# Designing a minibinder against a phage neck terminator protein

This site asks a binder to cover hydrophobic side chains on neighboring helices while accommodating the polar and charged groups beside them, which are costly to take out of water. The target is a phage neck terminator protein from Sutterellaceae, possibly a single domain of it, and the binder has 70 residues.

Target sequence: MAAVVDLTQAQIFSAVEQFLLNFSTPPLTRDGLHVIPGNVNDQSLPADGGDFCIYTPLLMSRRGTNAEDWNTAPAEAVNYDEYVETVWQIDCFSRSMVSAQQLATTFELIARSEAGVSFFKPLSVDCLFAENLRNLSFVLDSKKYVSRWSLELHLGFWKQIQVSFDFFTSVNVNVVNVDVSFPPT

Starting binder sequence: SKEERAKIDRELFLAWARNAPVELMLLIIPNQFENAVYYGSKEWIEDILAYLKKNSPELYEYYKEKAASN

A model of the two together, with the target as the first chain:
């Protein structure tokens, strides 16, 4: 039985969202509006003024390219396995002075603990560490204080990349066809 | 789309169910159930109930009733 081996972008986003929902203290409302991806246009903020979190991918680093699989599907493709480290900015917002700090501190603690490791490991994701817990609170034009605390969550996972020779050579030969070309599109 | 998201999240649940200790699963089940209902995924709800039937009969009965009322 294989765990998720080649994670899609959607799967990673979902895993981060669910981490925040499962470990939020105080609890975040579970309605899809209080844990929000940061790169989404048209995202509405919660109307109830409740606490919310935004998760944003900041950085992706590749570490090595040497895990090749020479027993790939028929000779026209090569699979590369590479380890990817991603950094996620987690922003916790609250109108209360303490809730955003409590949310962020708890996420950092969980991410550095066995609970965080156990949460991600079954998905074939390493919960590497959390860092840079920072107070980024601000004041709105109406002189209303908005508490914002952020942290950076570091996740690692293996990603498989298949390189097709059709992109490079443009020849697909079989018994019936004499010459078939697939230029890069 | 909600349908695509439900499929992705159900696959994550199954990965957790196969590989995570029961203690973690019982911690995440409330969130998993709420999400499965939100996305309208009968298959995901059934997978959650099947896990609970094996591992926590009291929670199985509780969530079975919640599923029937939704």
């Amino acid at each position: 039985m294989a765990a998720v081996v080649d994670l899609t972008q959607a799967q990673i986003f979902s895993a981060v969202e669910q981490f925040l929902l499962n470990f939020s203290t105080p609890p975040l409302t579970r309605d899809g509006l209080h844990v929000i991806p940061g790169n989404v246009n048209d995202q509405s903020l919660p109307a109830d003024g409740g606490d919310f979190c935004i998760y944003t991918p900041l950085l992706m680093s590749r570490r090595g390219t040497n895990a090749e699989d020479w027993n790939t599907a028929p000779a026209e493709a090569v699979n590369y396995d590479e380890y990817v480290e991603t950094v996620w900015q987690i922003d916790c917002f609250s109108r209360s002075m303490v809730s955003a700090q409590q949310l962020a501190t708890t996420f950092e603690l969980i991410a550095r603990s066995e609970a965080g490791v156990s949460f991600f490991k079954p998905l074939s994701v390493d919960c590497l560490f959390a860092e840079n817990l920072r107070n980024l609170s601000f004041v709105l034009d109406s002189k209303k204080y908005v508490s914002r605390w952020s942290l950076e969550l570091h996740l690692g996972f293996w990603k498989q990349i298949q390189v097709s020779f059709d992109f490079f050579t443009s020849v697909n030969v079989n018994v019936v066809n004499v010459d078939v070309s697939f230029p890069p599109t | 789309s909600k349908e695509e998201r439900a499929k992705i999240d159900r696959e994550l649940f199954l990965a957790w169910a196969r590989n995570a200790p029961v203690e973690l699963m019982l911690l995440i089940i409330p969130n998993q159930f709420e999400n499965a209902v939100y996305y309208g995924s009968k298959e995901w709800i059934e997978d959650i109930l099947a896990y609970l039937k094996k591992n926590s009969p009291e929670l199985y009965e509780y969530y079975k009733e919640k599923a029937a009322s939704n």

All structures and outcomes here are computed, so each verdict rests on prediction rather than experiment.

At the start, binder helix 1 lies against target A10, Q11, S14, A15, P122 and L123, while helix 2 reaches from target S118 and F119 across N22 and F23 to the loop residue R30. Below, residues belong to the binder unless assigned to the target. Each design is compared with the parent sequence, meaning the best one so far.

## Helix 1 and the loop after it

Swapping L to F at position 12, in helix 1, is predicted to boost binding. L12 rests against target S14, A15 and L123, and F12 keeps these partners while adding target Q11. Nearby, R5, D9 and A15 gain packing against target S14, Q18 and P122, respectively. The larger ring probably fills the space between the target helices more completely. This design becomes the parent sequence.

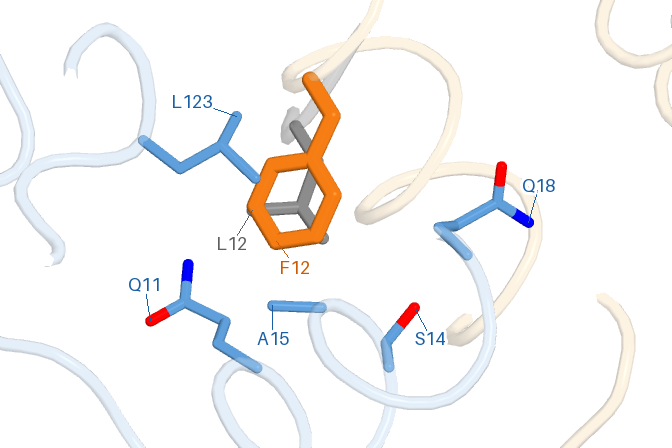
L to F at position 12 beside target Q11, S14, A15 and L123, with the old side chain gray, the new one orange and target residues blue. The close-ups each come from a single predicted structure, whose polar contacts are dashed; some don't hold up in repeat predictions, and the text doesn't count them.

With P to S at position 21, in the loop before helix 2, predicted affinity falls. P21 leans on target S118, whereas serine finds no lasting partner. L24 also loses target F23 and F119, although I28 picks up the latter. Proline may supply both a small nonpolar surface and the stiffness that positions helix 2, and it stays.

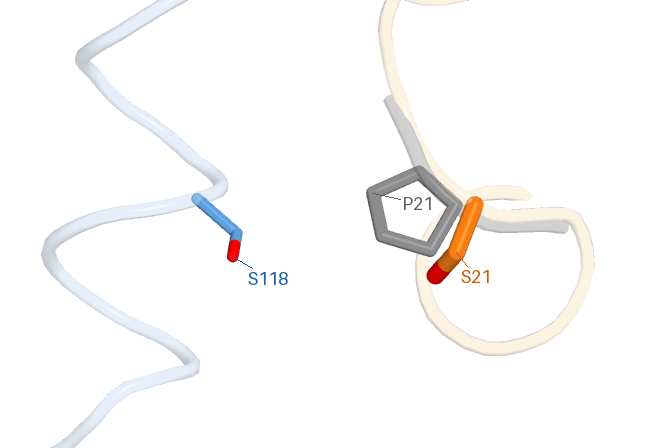
P to S at position 21, with target S118.

In the same loop, A to V at position 20 is computed to be strongly unfavorable. A20 only grazes target S118 and P122, and the valine design cannot be placed reliably on the target. A branched side chain may crowd this turn or strain its backbone. Alanine is retained.

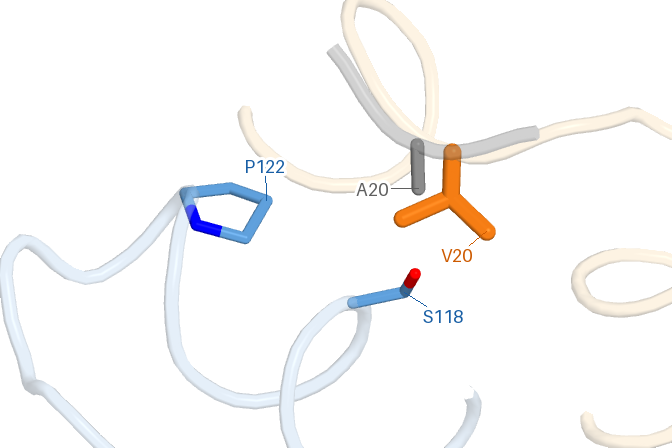
A to V at position 20, with target S118 and P122.

Near the start of helix 1, R to V at position 5 is predicted to diminish binding. R5 lies against target S14 and forms a salt bridge with target E17, though it also sits near the like charge of target R30. Valine merely brushes target S14 and R30. Losing the ion pair apparently outweighs any relief from repulsion, and the swap is dropped.

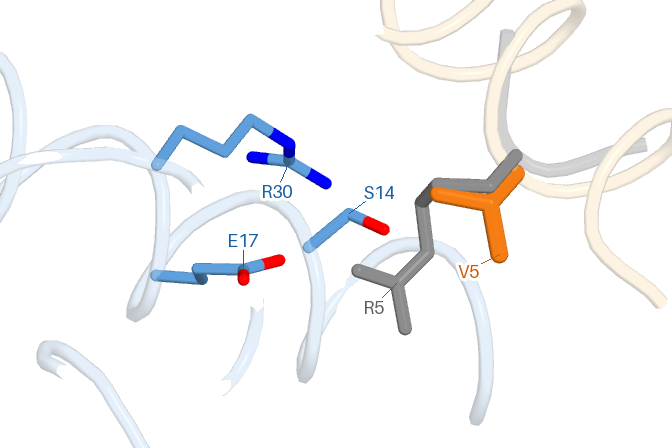
R to V at position 5, with target S14, E17 and R30.

## The facing surfaces of helices 1 and 2

Two helix 2 swaps come together, N to Y at position 31 and N to W at position 35, and predicted affinity falls sharply. In the parent sequence, N31 touches target L21 and hydrogen-bonds to target N22, while N35 hydrogen-bonds to target Q18 and R30. The aromatic pair yields no dependable bound arrangement. Added bulk and lost hydrogen bonds are plausible causes, but neither swap can be blamed alone. Neither is kept.

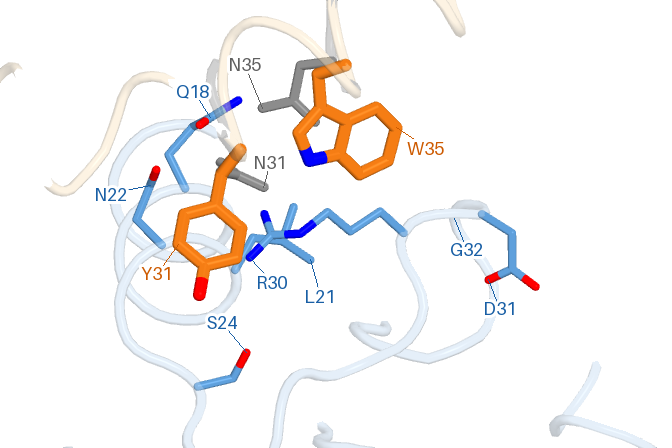
N to Y at position 31 and N to W at position 35, with target Q18, L21, N22 and R30.

Changing F to Y at position 12 is predicted to diminish binding greatly. F12 nestles among target Q11, S14, A15 and L123, but with tyrosine the binder's placement becomes uncertain. The only addition is a hydroxyl, which suggests that this spot poorly accommodates extra length or polarity at the ring's tip. F12 remains.

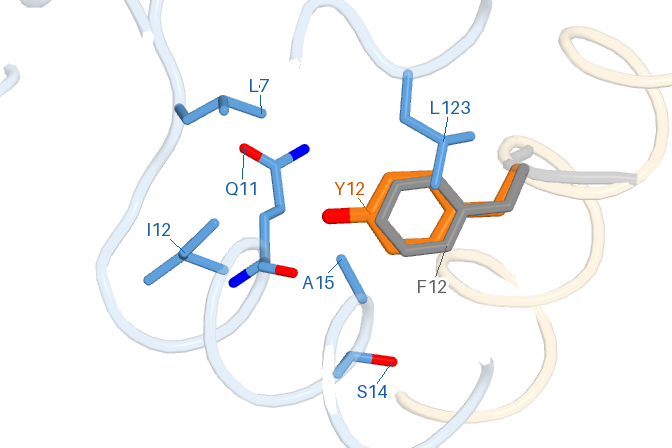
F to Y at position 12, overlaid on the pose of the parent sequence, with target Q11, S14, A15 and L123.

Early in helix 2, L to N at position 24 brings a steep fall in predicted affinity. L24 sits against target F23, S118 and F119, and no trustworthy complex emerges with asparagine. An amide is probably a poor substitute beside two phenyl rings, where it would shed water without finding good hydrogen-bond partners. The swap is discarded.

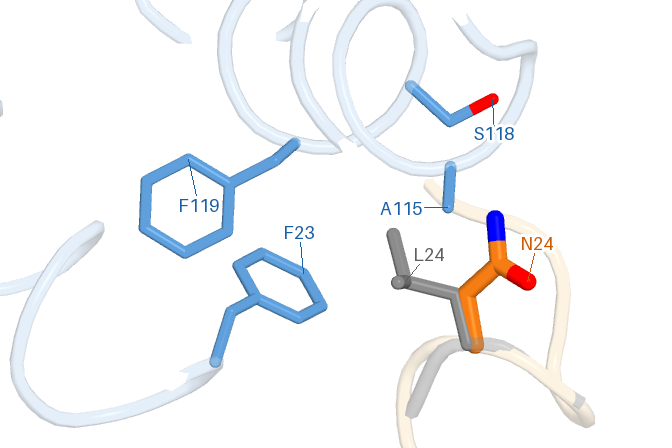
L to N at position 24, with target F23, A115, S118 and F119.

The design with E to Y at position 11, in helix 1, is computed to be unfavorable. Neither E11 in the parent sequence nor its replacement holds a persistent contact with the target. Over on helix 2, Y38 loses its packing against target R30, but the local contacts do not explain the result. E11 stays.

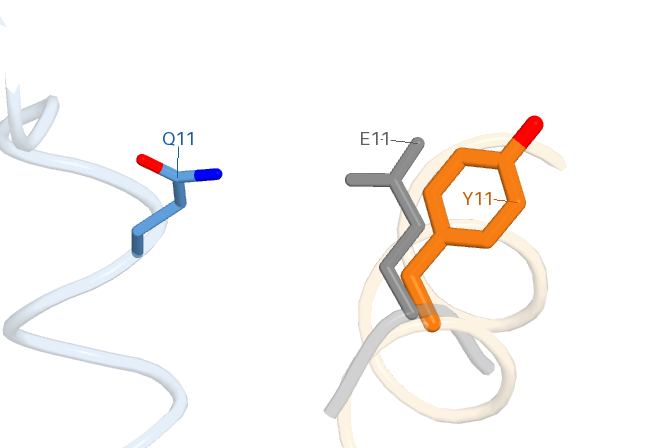
E to Y at position 11, with target Q11.

Swapping N to A at position 31 is computed to be favorable. Alanine still touches target N22, but gives up asparagine's hydrogen bond to it and the contact with target L21. Contacts alone therefore do not account for the gain. Alanine's preference for helices, or the smaller cost of burying it, may be responsible. A31 is carried forward.

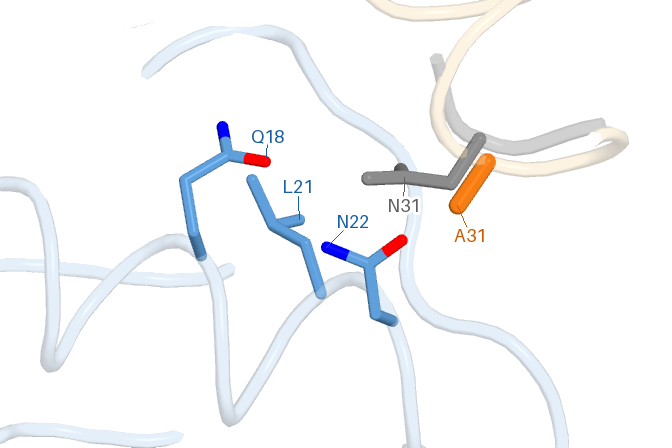
N to A at position 31, with target Q18, L21 and N22.

## Around target R30 and along helix 1

When A to G at position 6 accompanies Y to D at position 39, predicted affinity rises substantially. In helix 1, A6 has no stable partner, and G6 just skims target R30. In helix 2, Y39 packs against and hydrogen-bonds to that arginine, while D39 keeps the packing and forms a salt bridge.

Elsewhere, R5 shifts its packing from target S14 to target E17, L24 gains target A115, W44 meets target R30, and D9 loses its hydrogen bond to target S14. The new charge pair is an appealing explanation, but neither swap is tested alone. Both enter the parent sequence.

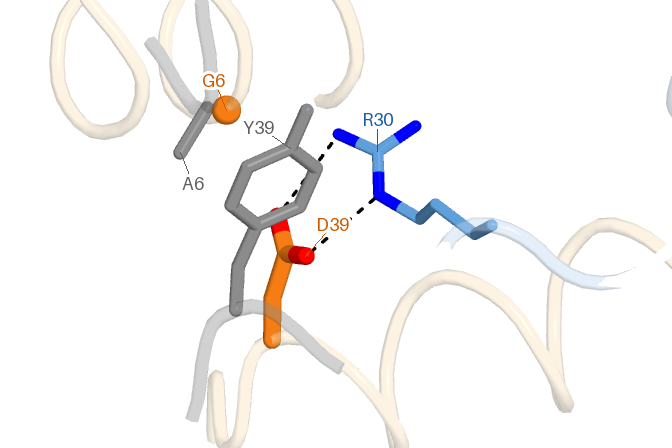
Y to D at position 39 and A to G at position 6, with target R30.

Combining R to Y at position 5 with F to Y at position 12 is predicted to diminish binding severely. Y5 rests on target A10 and S14, abandoning the salt bridge with target E17. Y12 retains target S14, A15 and L123 and hydrogen-bonds to the backbone of target Q11. New hydrogen bonds also form elsewhere, but D39 and W44 stop packing against target R30. Given the earlier designs at these positions, either swap could contribute, and both are rejected.

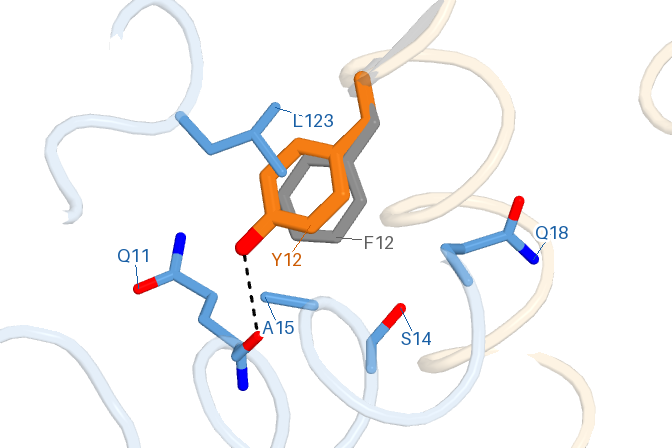
F to Y at position 12, with target Q11, S14, A15 and L123.

Further along helix 1, A to K at position 15 leaves predicted affinity essentially unchanged. Alanine touches target P122, whereas lysine lies against target L123, and N35 gains a hydrogen bond to target Q18. Lysine's hydrocarbon stem may simply trade one small nonpolar contact for another. The parent sequence keeps alanine.

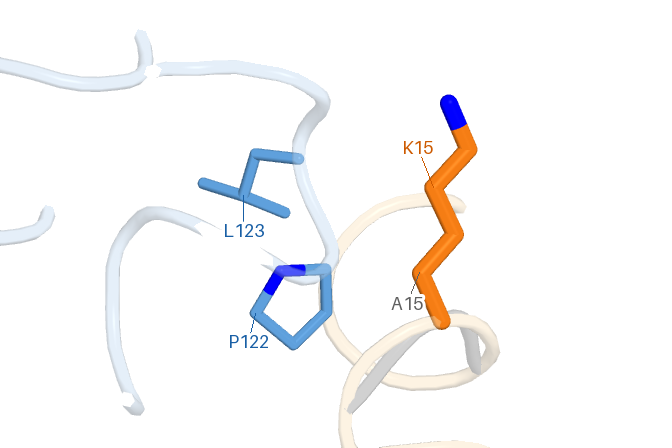
A to K at position 15, with target P122 and L123.

The charge reversal R to D at position 5 is computed to be highly unfavorable. Arginine's packing and salt bridge with target E17 disappear, and the short aspartate scarcely reaches target S14. D39 and W44 again lose packing against target R30. As with valine and tyrosine, the missing ion pair is a likely cost, perhaps compounded here by repulsion from target E17. R5 stays.

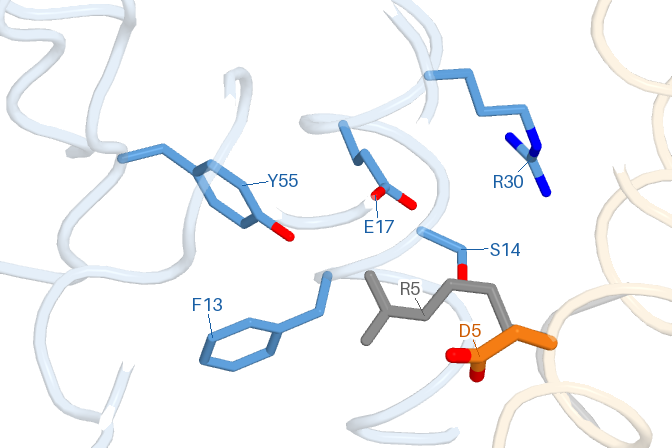
R to D at position 5, with target S14, E17 and R30.

## Helices 2 and 3, from the aromatic patch to the target loop

With L to I at position 24, predicted affinity falls a long way. Leucine spans target A115, S118 and F119, while isoleucine holds only target A115. Packing is also lost between I28 and target F119, R5 and target E17, and D39 and target R30. Alongside the asparagine result, this suggests that shape matters as well as hydrophobicity, since isoleucine has the same atoms but branches closer to the backbone. Leucine is kept.

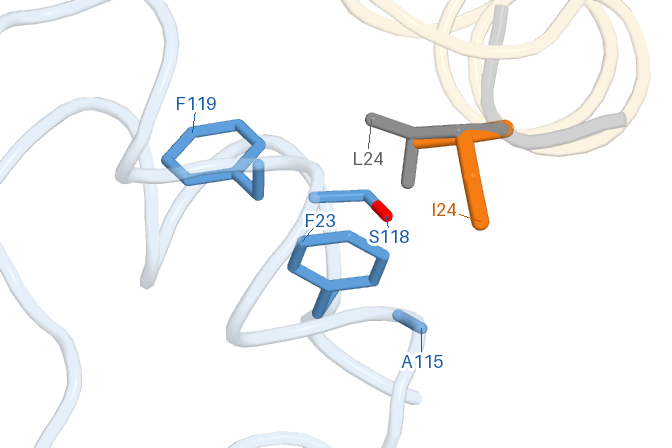
L to I at position 24, with target F23, A115, S118 and F119.

In helix 3, W to F at position 44 is predicted to diminish binding. Tryptophan reaches target R30, but the smaller ring makes no consistent contact. R5 loses packing against target E17 and D9 lets go of target Q18, although E34 and N35 gain contacts with target R30 and Q18, respectively. The broad indole probably offers arginine a surface that phenylalanine cannot supply from this distance. W44 remains.

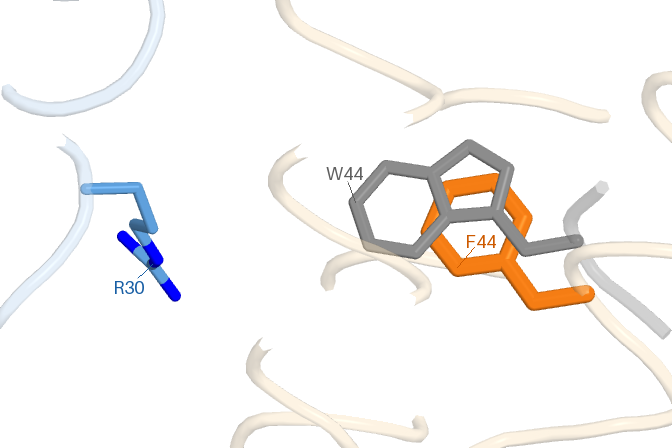
W to F at position 44, with target R30.

Late in helix 2, Y to Q at position 38 together with D to Y at position 39 is computed to be very unfavorable. Y38 lies against target R30 and D31, whereas glutamine only brushes these and target G32. The restored Y39 loses aspartate's salt bridge and has no steady hold on the target. The salt bridge from D9 to target R30 also disappears. The cluster around this arginine seems to loosen, though each swap's share is unknown. Neither is adopted.

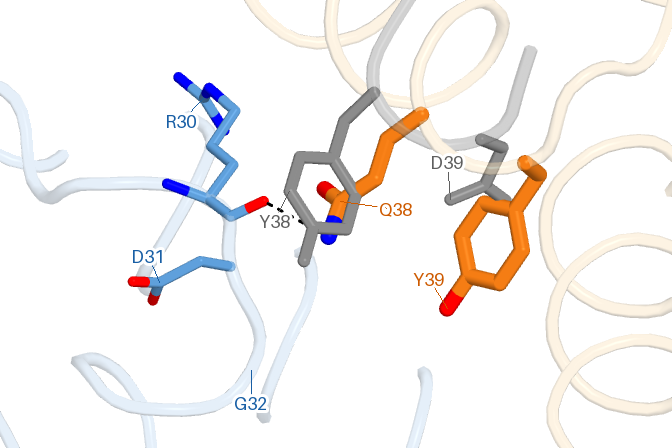
Y to Q at position 38 and D to Y at position 39, with target R30, D31 and G32.

## The interface as a whole

The best design carries A to G at position 6, L to F at position 12, N to A at position 31 and Y to D at position 39. Its predicted binding is far better than that of the starting binder, and its interface is modelled with confidence.

Final binder sequence: SKEERGKIDREFFLAWARNAPVELMLLIIPAQFENAVYDGSKEWIEDILAYLKKNSPELYEYYKEKAASN

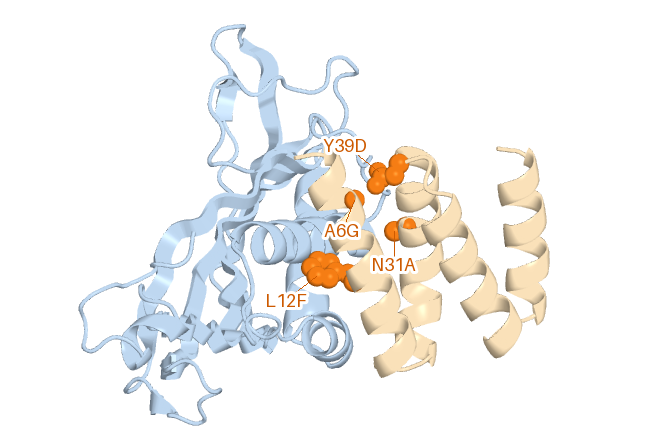
The final complex, with the target pale blue, the binder pale orange and side chains that differ from the start as orange spheres.

The predictions favor closely fitted nonpolar side chains over the target helices: phenylalanine at position 12 against target A15 and L123, and leucine at position 24 against target F119. W16 and I28 also cover this surface, though neither is varied. Alanine is preferred at positions 20 and 31, and proline at position 21.

Around this core, they favor complementary charges, with arginine at position 5 for target E17 and acidic and aromatic residues surrounding target R30. That group comprises D9, Y38, W44 and D39, whose benefit is seen only together with G6.

They disfavor a hydroxyl on the ring at position 12, branching near the backbone at positions 20 and 24, an amide at position 24, a neutral or acidic residue at position 5, tyrosine at position 11, a smaller ring at position 44, and paired bulky aromatics at positions 31 and 35.